Fitting a nanobody to the sporulation protein Cse60

An aspartate on a loop gives a negative edge to this site on Cse60, a sporulation protein from the Bacillus cereus group. Beside the loop lie a largely nonpolar helix face and a strand bearing a lysine.

The target sequence is: MLPLQVKLINSEFLDRGIEFEDAINVFCKTIEANGYEVTDIKYQMTYTPAEPSVSCSSEQVHTALIMYK

The starting binder, a nanobody of 124 residues, is: QVQLQESGGGLVQAGGSLRLSCTVSGRTGIDTQMGWFRQAAGKGREFVAAMAAFIREAYHTDSVKGRFTISKDSAKNTMYLQMNSLKPEDTAVYYCAHGKYNIHMDDESVYDNWGQGTQVTVSS

Structure prediction before any mutation:
């Protein structure tokens, strides 16, 4: 029995043009092909704070925690 | 077909730095990865570092952590290996490799395409 493992996917680290969902699917398909099973996916969204001196813009940061064994 | 071309090798004194480049041509996908391997004279080829196509996370072998940094410029289809604090034991032919993304990124067998290699020589 393999121990529970986790993979963190953060939208800030995706290459330009990579959809967040596609990154999750690539990872999940890969580990399943390697004999693992996805047991849970947890999702969080946060905002990058706006720079107070220059602009009010913020970015959504999407994070998935993929659990597998 | 994927074709790889390394550049940036050369002769450098111990403690010095070099940056290797690997340019990719041909069809790739988000479910792929690239890596650097090296082979010293008379030894087997060993893993150095790798990075997946879909995410900018790097994996480095322990002996180069803190000294070498893998990175990429997706607009130029180019992967880099920044090598700092070079030691004579880093002397080897460095190969760029491309294959399907795998959870064991350091496994040589998952890479289907290889460059011809670039010599790095570190003198004392």
């Amino acid at each position: 029995m393999l121990p529970l493992q986790v993979k963190l996917i953060n939208s800030e680290f995706l290459d330009r043009g990579i959809e967040f969902e596609d990154a999750i699917n690539v990872f999940c398909k890969t580990i399943e092909a390697n004999g693992y099973e996805v047991t849970d996916i947890k999702y969080q969204m946060t905002y990058t704070p706006a720079e107070p001196s220059v602009s009010c813009s913020s970015e959504q940061v999407h994070t998935a925690l993929i659990m597998y064994k | 077909q994927v074709q790889l071309q390394e550049s940036g090798g050369g002769l450098v004194q111990a403690g010095g730095s070099l940056r290797l480049s690997c340019t990719v041509s041909g069809r790739t996908g988000i479910d792929t990865q690239m890596g650097w391997f090296r082979q010293a004279a008379g030894k087997g080829r060993e893993f150095v570092a790798a990075m997946a196509a879909f995410i900018r996370e790097a994996y480095h072998t322990d002996s180069v952590k803190g000294r070498f940094t893998i990175s990429k410029d997706s607009a130029k289809n180019t992967m880099y290996l920044q090598m700092n604090s070079l030691k004579p034991e880093d002397t080897a032919v460095y190969y760029c490799a491309h294959g399907k993304y795998n959870i064991h990124m350091d496994d040589e067998s998952v890479y289907d395409n290889w460059g011809q290699g670039t010599q790095v020589t570190v003198s004392s």

Residues are numbered sequentially along each chain, not by an antibody scheme. All structures and binding changes here are computed rather than measured, and reflect how favorable each mutant's predicted interface looks.

At the start, the binder's CDR1 loop rests against target I18 and V26. CDR2 meets target K7, the stretch from E12 to D15 and the helix, while CDR3 covers the helix farther along and reaches target Y36 and Y68. Binder framework residues K72 and S74 engage the aspartate, target D15. Every replacement is made in the binder, and each mutant is compared with its parent, the best design so far.

Problem: May I ask whether R56W with E57W is bad news for predicted binding?

Solution: Yes, very bad news. In the parent's CDR2, R56 hydrogen-bonds to the target backbone from E12 to L14 and forms a salt bridge with target D15, while E57 pairs with target K7. Two bulky, neutral tryptophans can supply neither charge, which may be why the mutant cannot be placed reliably. The parent stays.

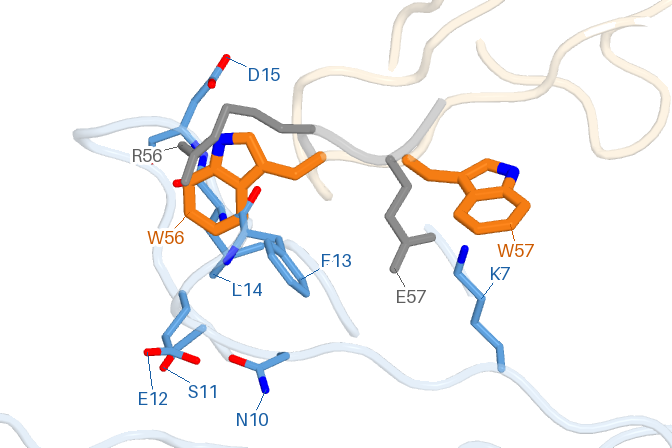
R56W and E57W near target K7, F13 and D15, overlaid on the parent's pose, with old side chains gray, new ones orange and target residues blue. Only one of the repeated predictions is pictured each time, with dashes for its possible hydrogen bonds; the text counts only contacts that most of the models share.

Problem: Up, down, or flat: predicted binding after I30M, Y101I, N102D and I103V?

Solution: Far down, with no dependable pose. The parent's I30 lies against target I18 and V26. In its CDR3, Y101 covers target F27 and T30, N102 hydrogen-bonds to target N34, and I103 touches target N34, Y36 and Y68. Shrinking two of these side chains may loosen the hold on the helix, though no single replacement can be blamed.

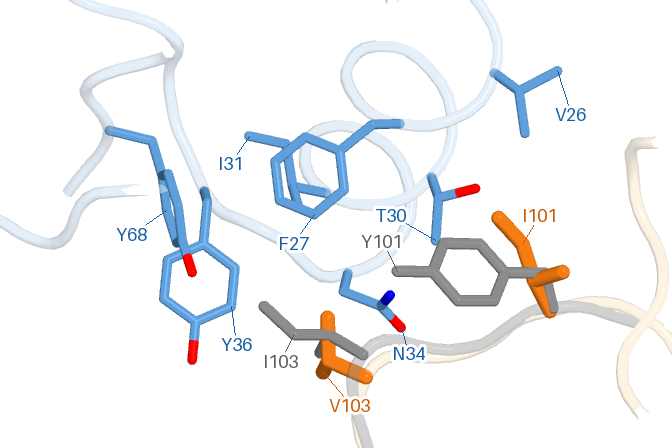
I103V and Y101I on the parent's pose, near target F27, T30, N34 and Y36.

Problem: Do I55E and Y101L reduce the binder's predicted affinity for the target?

Solution: No, they raise it. In CDR2, I55 lies against target F13 and L14. Its successor, E55, keeps the L14 contact and takes over the salt bridge to target K7 from binder E57. L101 still touches target T30 but gives up F27. Elsewhere, binder F54 leaves target V26 and gains a backbone hydrogen bond to target D15, and binder I103 reaches target I31. Glutamate plausibly suits a spot between a leucine and a lysine, although either replacement could account for the gain. This mutant becomes the parent.

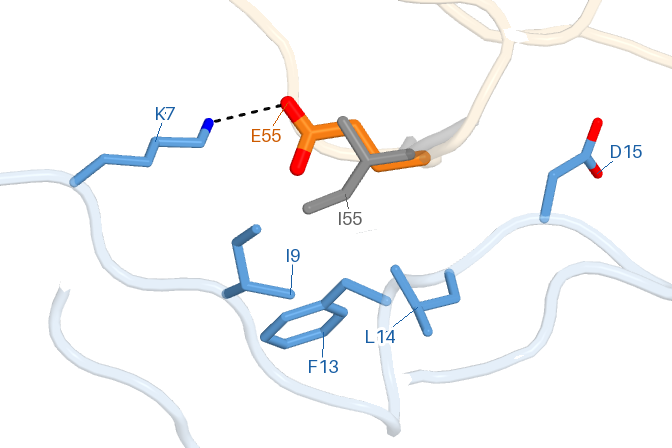
I55E beside target K7, F13 and L14.

Problem: Would I30P, F54G, L101D and I103N be bad news for modelled binding?

Solution: Yes, very bad news, and no trustworthy pose emerges. All four original side chains rest on the target helix: I30 at D22 and V26, F54 at A23, L101 at T30, and I103 at I31 and N34. Smaller or polar substitutes probably strip away much of this nonpolar cover.

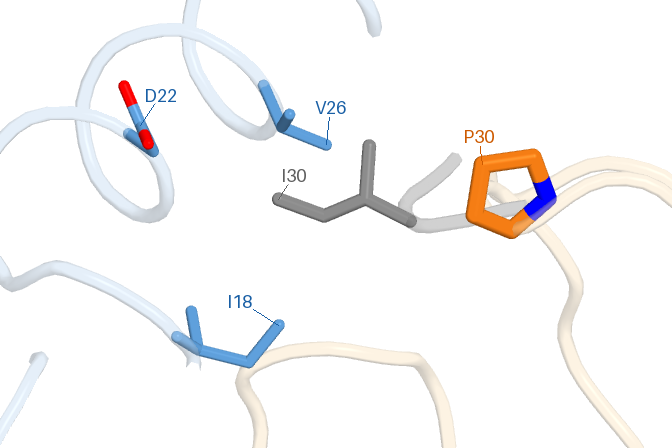
I30P on the parent's pose, near target I18, D22 and V26.

Problem: Up, down, or flat: computed binding after I30F, E55F, R56K and I103Y?

Solution: Far down, and the binder sits differently. Its F30 moves to target F13, its F55 lands on target V26, F27 and T30, and its Y103 shifts to target N25 and K29. The salt bridge from position 55 to target K7 is gone, and K56 makes no lasting contact. The added aromatic rings find surfaces to cover, but apparently at the cost of the parent's arrangement.

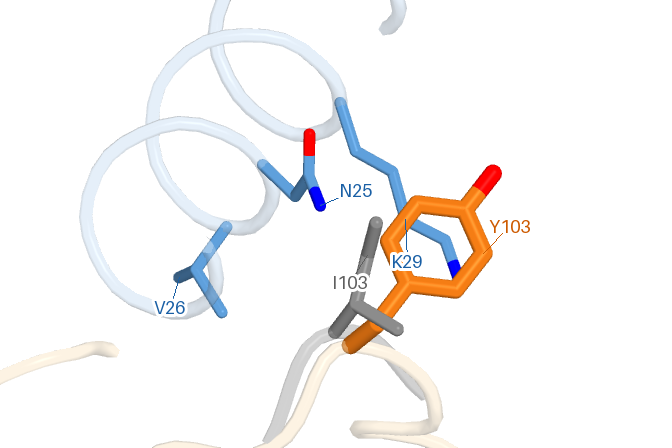
I103Y near target N25, V26 and K29, with the parent overlaid on the mutant's pose.

Problem: Do R56Q, E57I, L101I and N102Y reduce the expected affinity?

Solution: Yes, they reduce it. Q56 keeps the backbone hydrogen bond to target F13 and bonds to D15, but lacks arginine's packing against F13 and its bonds to the target backbone at E12 and L14. I57 and I101 preserve contact with target F13 and T30, respectively. Y102 settles against target N34, while binder I103 loses its backbone bond there. The losses in either loop could explain the decline.

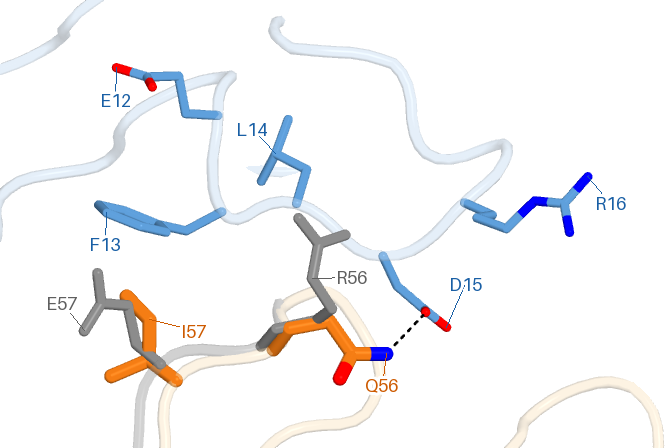
R56Q and E57I beside target E12, F13, L14 and D15.

Problem: May I ask whether A53G with F54L is bad news for predicted binding?

Solution: Yes, very bad news. Position 53 in CDR2 only grazes the target before and after. L54 keeps the backbone bond to target D15 but loses the ring's contacts with target L14 and A23. Leucine may be too small to fill the space between loop and helix, and glycine may also make CDR2 floppier.

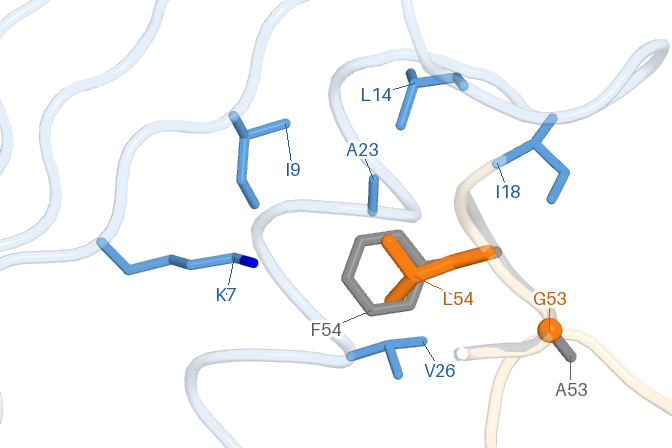
F54L and A53G near target L14, I18 and A23.

Problem: Up, down, or flat: modelled binding after I30F and L101Y?

Solution: Down. F30 touches target I18, D22 and V26 just as isoleucine does, and Y101 extends from target T30 to V26 and F27. However, binder E55 slips off target L14, and binder I103 loses its backbone bond to target N34. The larger rings may add contact with the helix while disturbing the fit on either side.

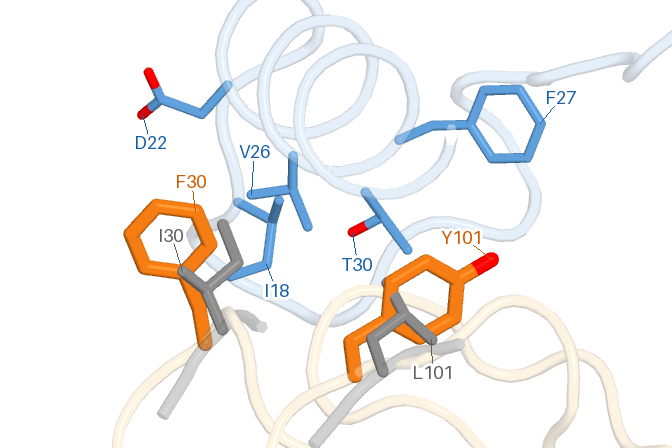
I30F and L101Y against target I18, D22, V26, F27 and T30.

Problem: Do F54N and E57R reduce the binder's predicted affinity?

Solution: Yes, sharply, leaving its placement uncertain. The parent's F54 nestles against target L14 and A23, nonpolar surroundings that probably suit asparagine poorly. Its E57 rests on target F13, and an arginine there could also be repelled by nearby target K7.

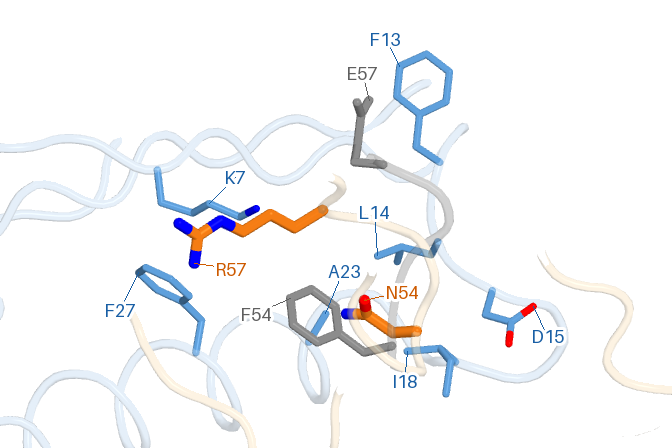
F54N and E57R on the parent's pose, near target K7, F13, L14 and A23.

Problem: If you don't mind my asking, are D31S and L101Y bad news for computed binding?

Solution: Yes, very bad news, with no convincing pose. The parent's D31, in CDR1, only brushes target V26, and its L101 rests on target T30. Since tyrosine at 101 is compatible with a defined pose in earlier designs, these contacts do not explain so large a drop.

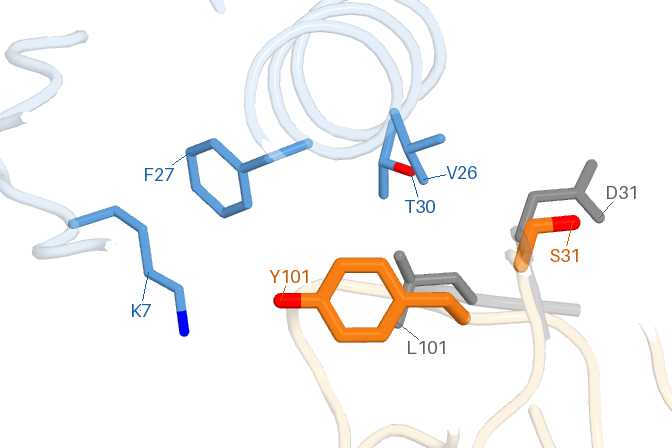
L101Y and D31S near target V26, F27 and T30.

Problem: Up, down, or flat: predicted binding after F54W and L101S?

Solution: Far down, and the mutant finds no clear seat on the target. Tryptophan may be too bulky for phenylalanine's place beside target L14 and A23, while small, polar serine offers less than leucine to lay against target T30. Either change could be responsible.

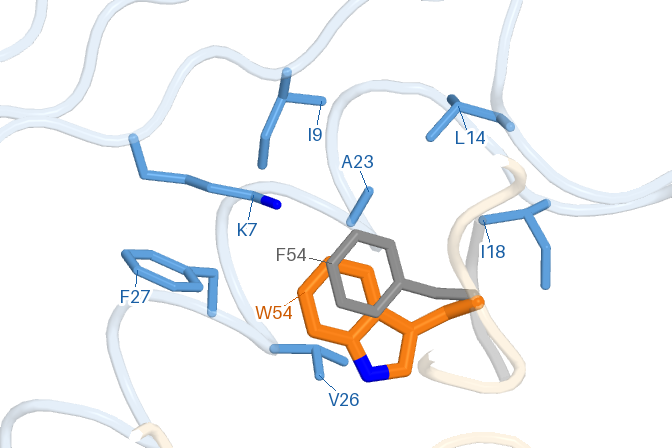
F54W on the parent's pose, near target L14, A23 and F27.

Problem: Do I30E, F54Y, E57L and N102Y reduce the modelled affinity?

Solution: Yes, greatly, and the pose is unresolved. Glutamate at 30 would put a negative charge beside target D22, and tyrosine at 54 would bring a hydroxyl toward target L14 and A23. Both are plausible costs, but they cannot be separated from the changes at 57, which rests on target F13, and 102, which skims target T30 and N34.

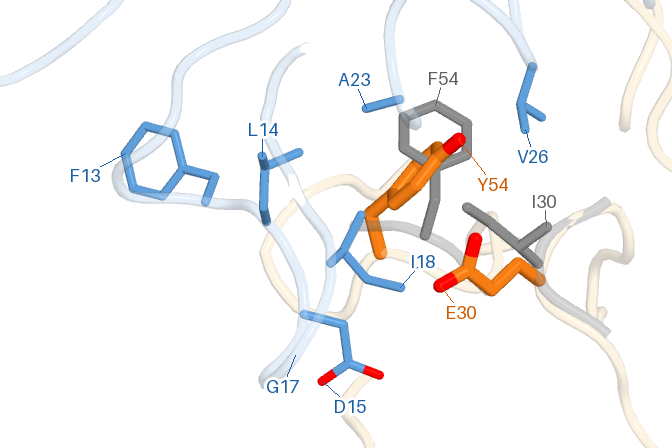
F54Y and I30E on the parent's pose, near target L14, I18, A23 and V26.

Problem: May I ask whether D31I with R56I is bad news for expected binding?

Solution: Yes, very bad news, and no reliable complex is predicted. The parent's D31 hardly meets target V26, whereas its R56 lies on target F13 and hydrogen-bonds to the neighboring backbone. Isoleucine's side chain cannot donate hydrogen bonds, making position 56 the likelier cause.

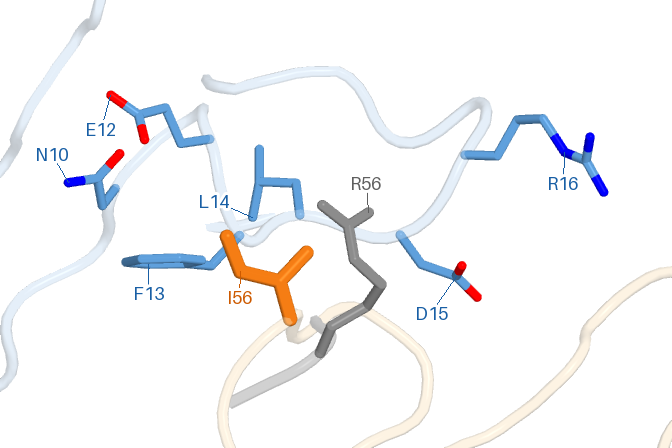
R56I on the parent's pose, near target E12, F13, L14 and D15.

Problem: Up, down, or flat: computed binding after E55D and L101K?

Solution: Far down, without a settled pose. Aspartate keeps the charge of E55 but is one carbon shorter, so it may struggle to reach target K7 while touching L14. Lysine at 101 adds a charge where leucine covers target T30, which may also be costly.

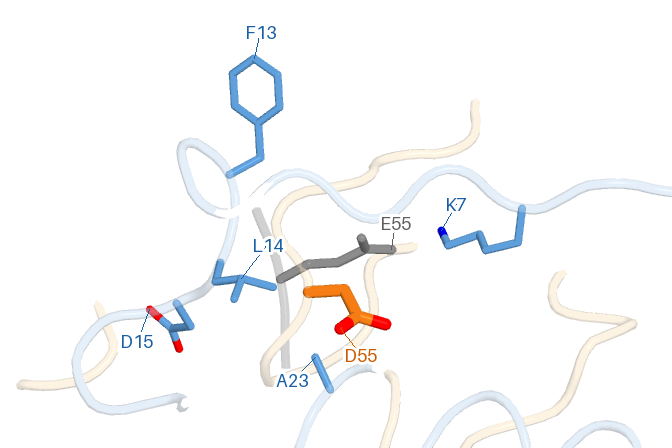
E55D on the parent's pose, near target K7 and L14.

Problem: Do I103L, H104Y, E108P and S109D reduce the predicted affinity?

Solution: No, they raise it. In CDR3, L103 keeps isoleucine's contacts with target I31, N34 and Y36, and adds F27 and T30 while dropping Y68. Where H104 only grazes target Y36, Y104 hydrogen-bonds to it and leans on target N34. Binder F54 also gains target F27, and binder N102 bonds to target N34. Leucine's different branching and tyrosine's longer reach seem to fit the end of the helix. Positions 108 and 109 make no lasting contact before or after, though they could shape the loop. All four replacements pass into the new parent.

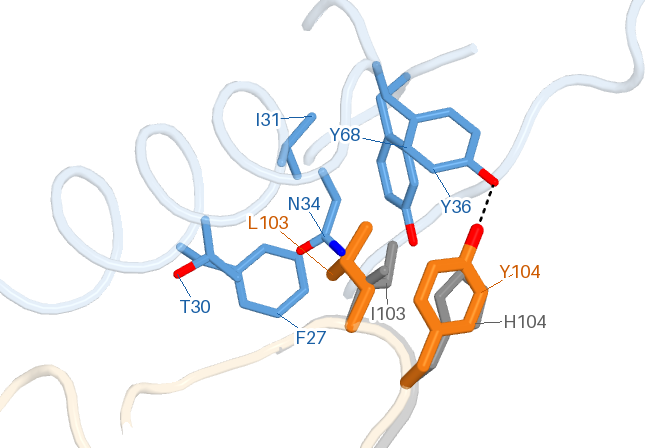
I103L and H104Y among target F27, T30, I31, N34 and Y36.

Problem: Would E57I and Y59F be bad news for modelled binding?

Solution: No, they are good news. In this parent's CDR2, E57 only brushes target F13, whereas I57 sits against the ring. F59 gives up tyrosine's hydrogen bond to target K7, and binder R56 gains packing against target D15. Better nonpolar contact may outweigh the lost bond. E57I also appears in an earlier mutant that fares worse, so the accompanying replacements seem to matter. Both changes are kept.

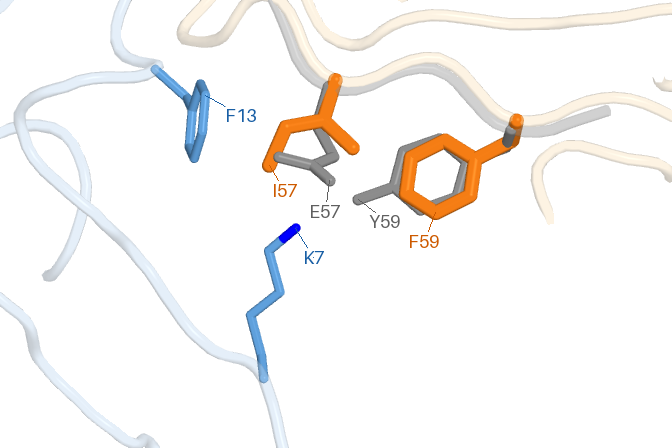
E57I and Y59F beside target K7 and F13.

This last mutant is the best design overall, with a confidently modelled interface and far better predicted binding than the start. It carries I55E, E57I, Y59F, Y101L, I103L, H104Y, E108P and S109D.

Its sequence is: QVQLQESGGGLVQAGGSLRLSCTVSGRTGIDTQMGWFRQAAGKGREFVAAMAAFERIAFHTDSVKGRFTISKDSAKNTMYLQMNSLKPEDTAVYYCAHGKLNLYMDDPDVYDNWGQGTQVTVSS

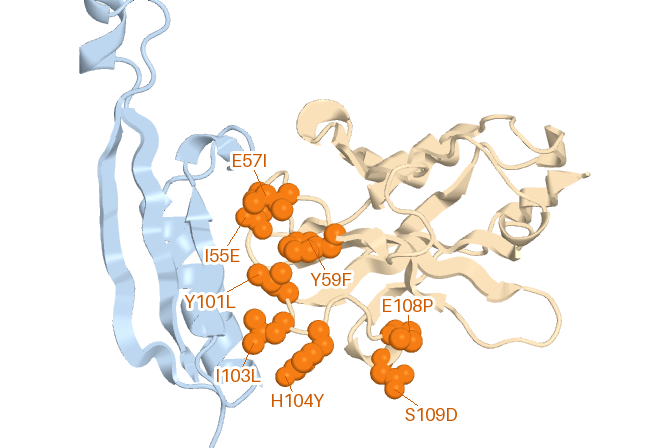
The whole final complex, with the target pale blue, the binder pale orange and side chains that differ from the start as orange spheres.

What does this target want from a binder? Around its loop, the predictions favor matched charges and backbone hydrogen bonds. Binder R56 and K72 form salt bridges with target D15, binder S74 hydrogen-bonds to it, and a glutamate at 55 reaches target K7. Phenylalanine at 54 fits among target L14, A23 and F27, and isoleucine at 57 covers target F13.

Along the helix, the predictions favor medium-sized aliphatic side chains: isoleucine at 30 against target V26, leucine at 101 against target T30, and leucine at 103, which in the final model spans target F27 to Y36 and again touches Y68. Binder N102 and Y104 add hydrogen bonds to target N34 and Y36.

The predictions disfavor replacing binder F54 or R56, even with similar residues, putting charged or small polar side chains at 30, 101 or 103, and crowding the helix with extra rings at 30 and 101. Because every mutant combines replacements, these preferences for individual positions remain inferences.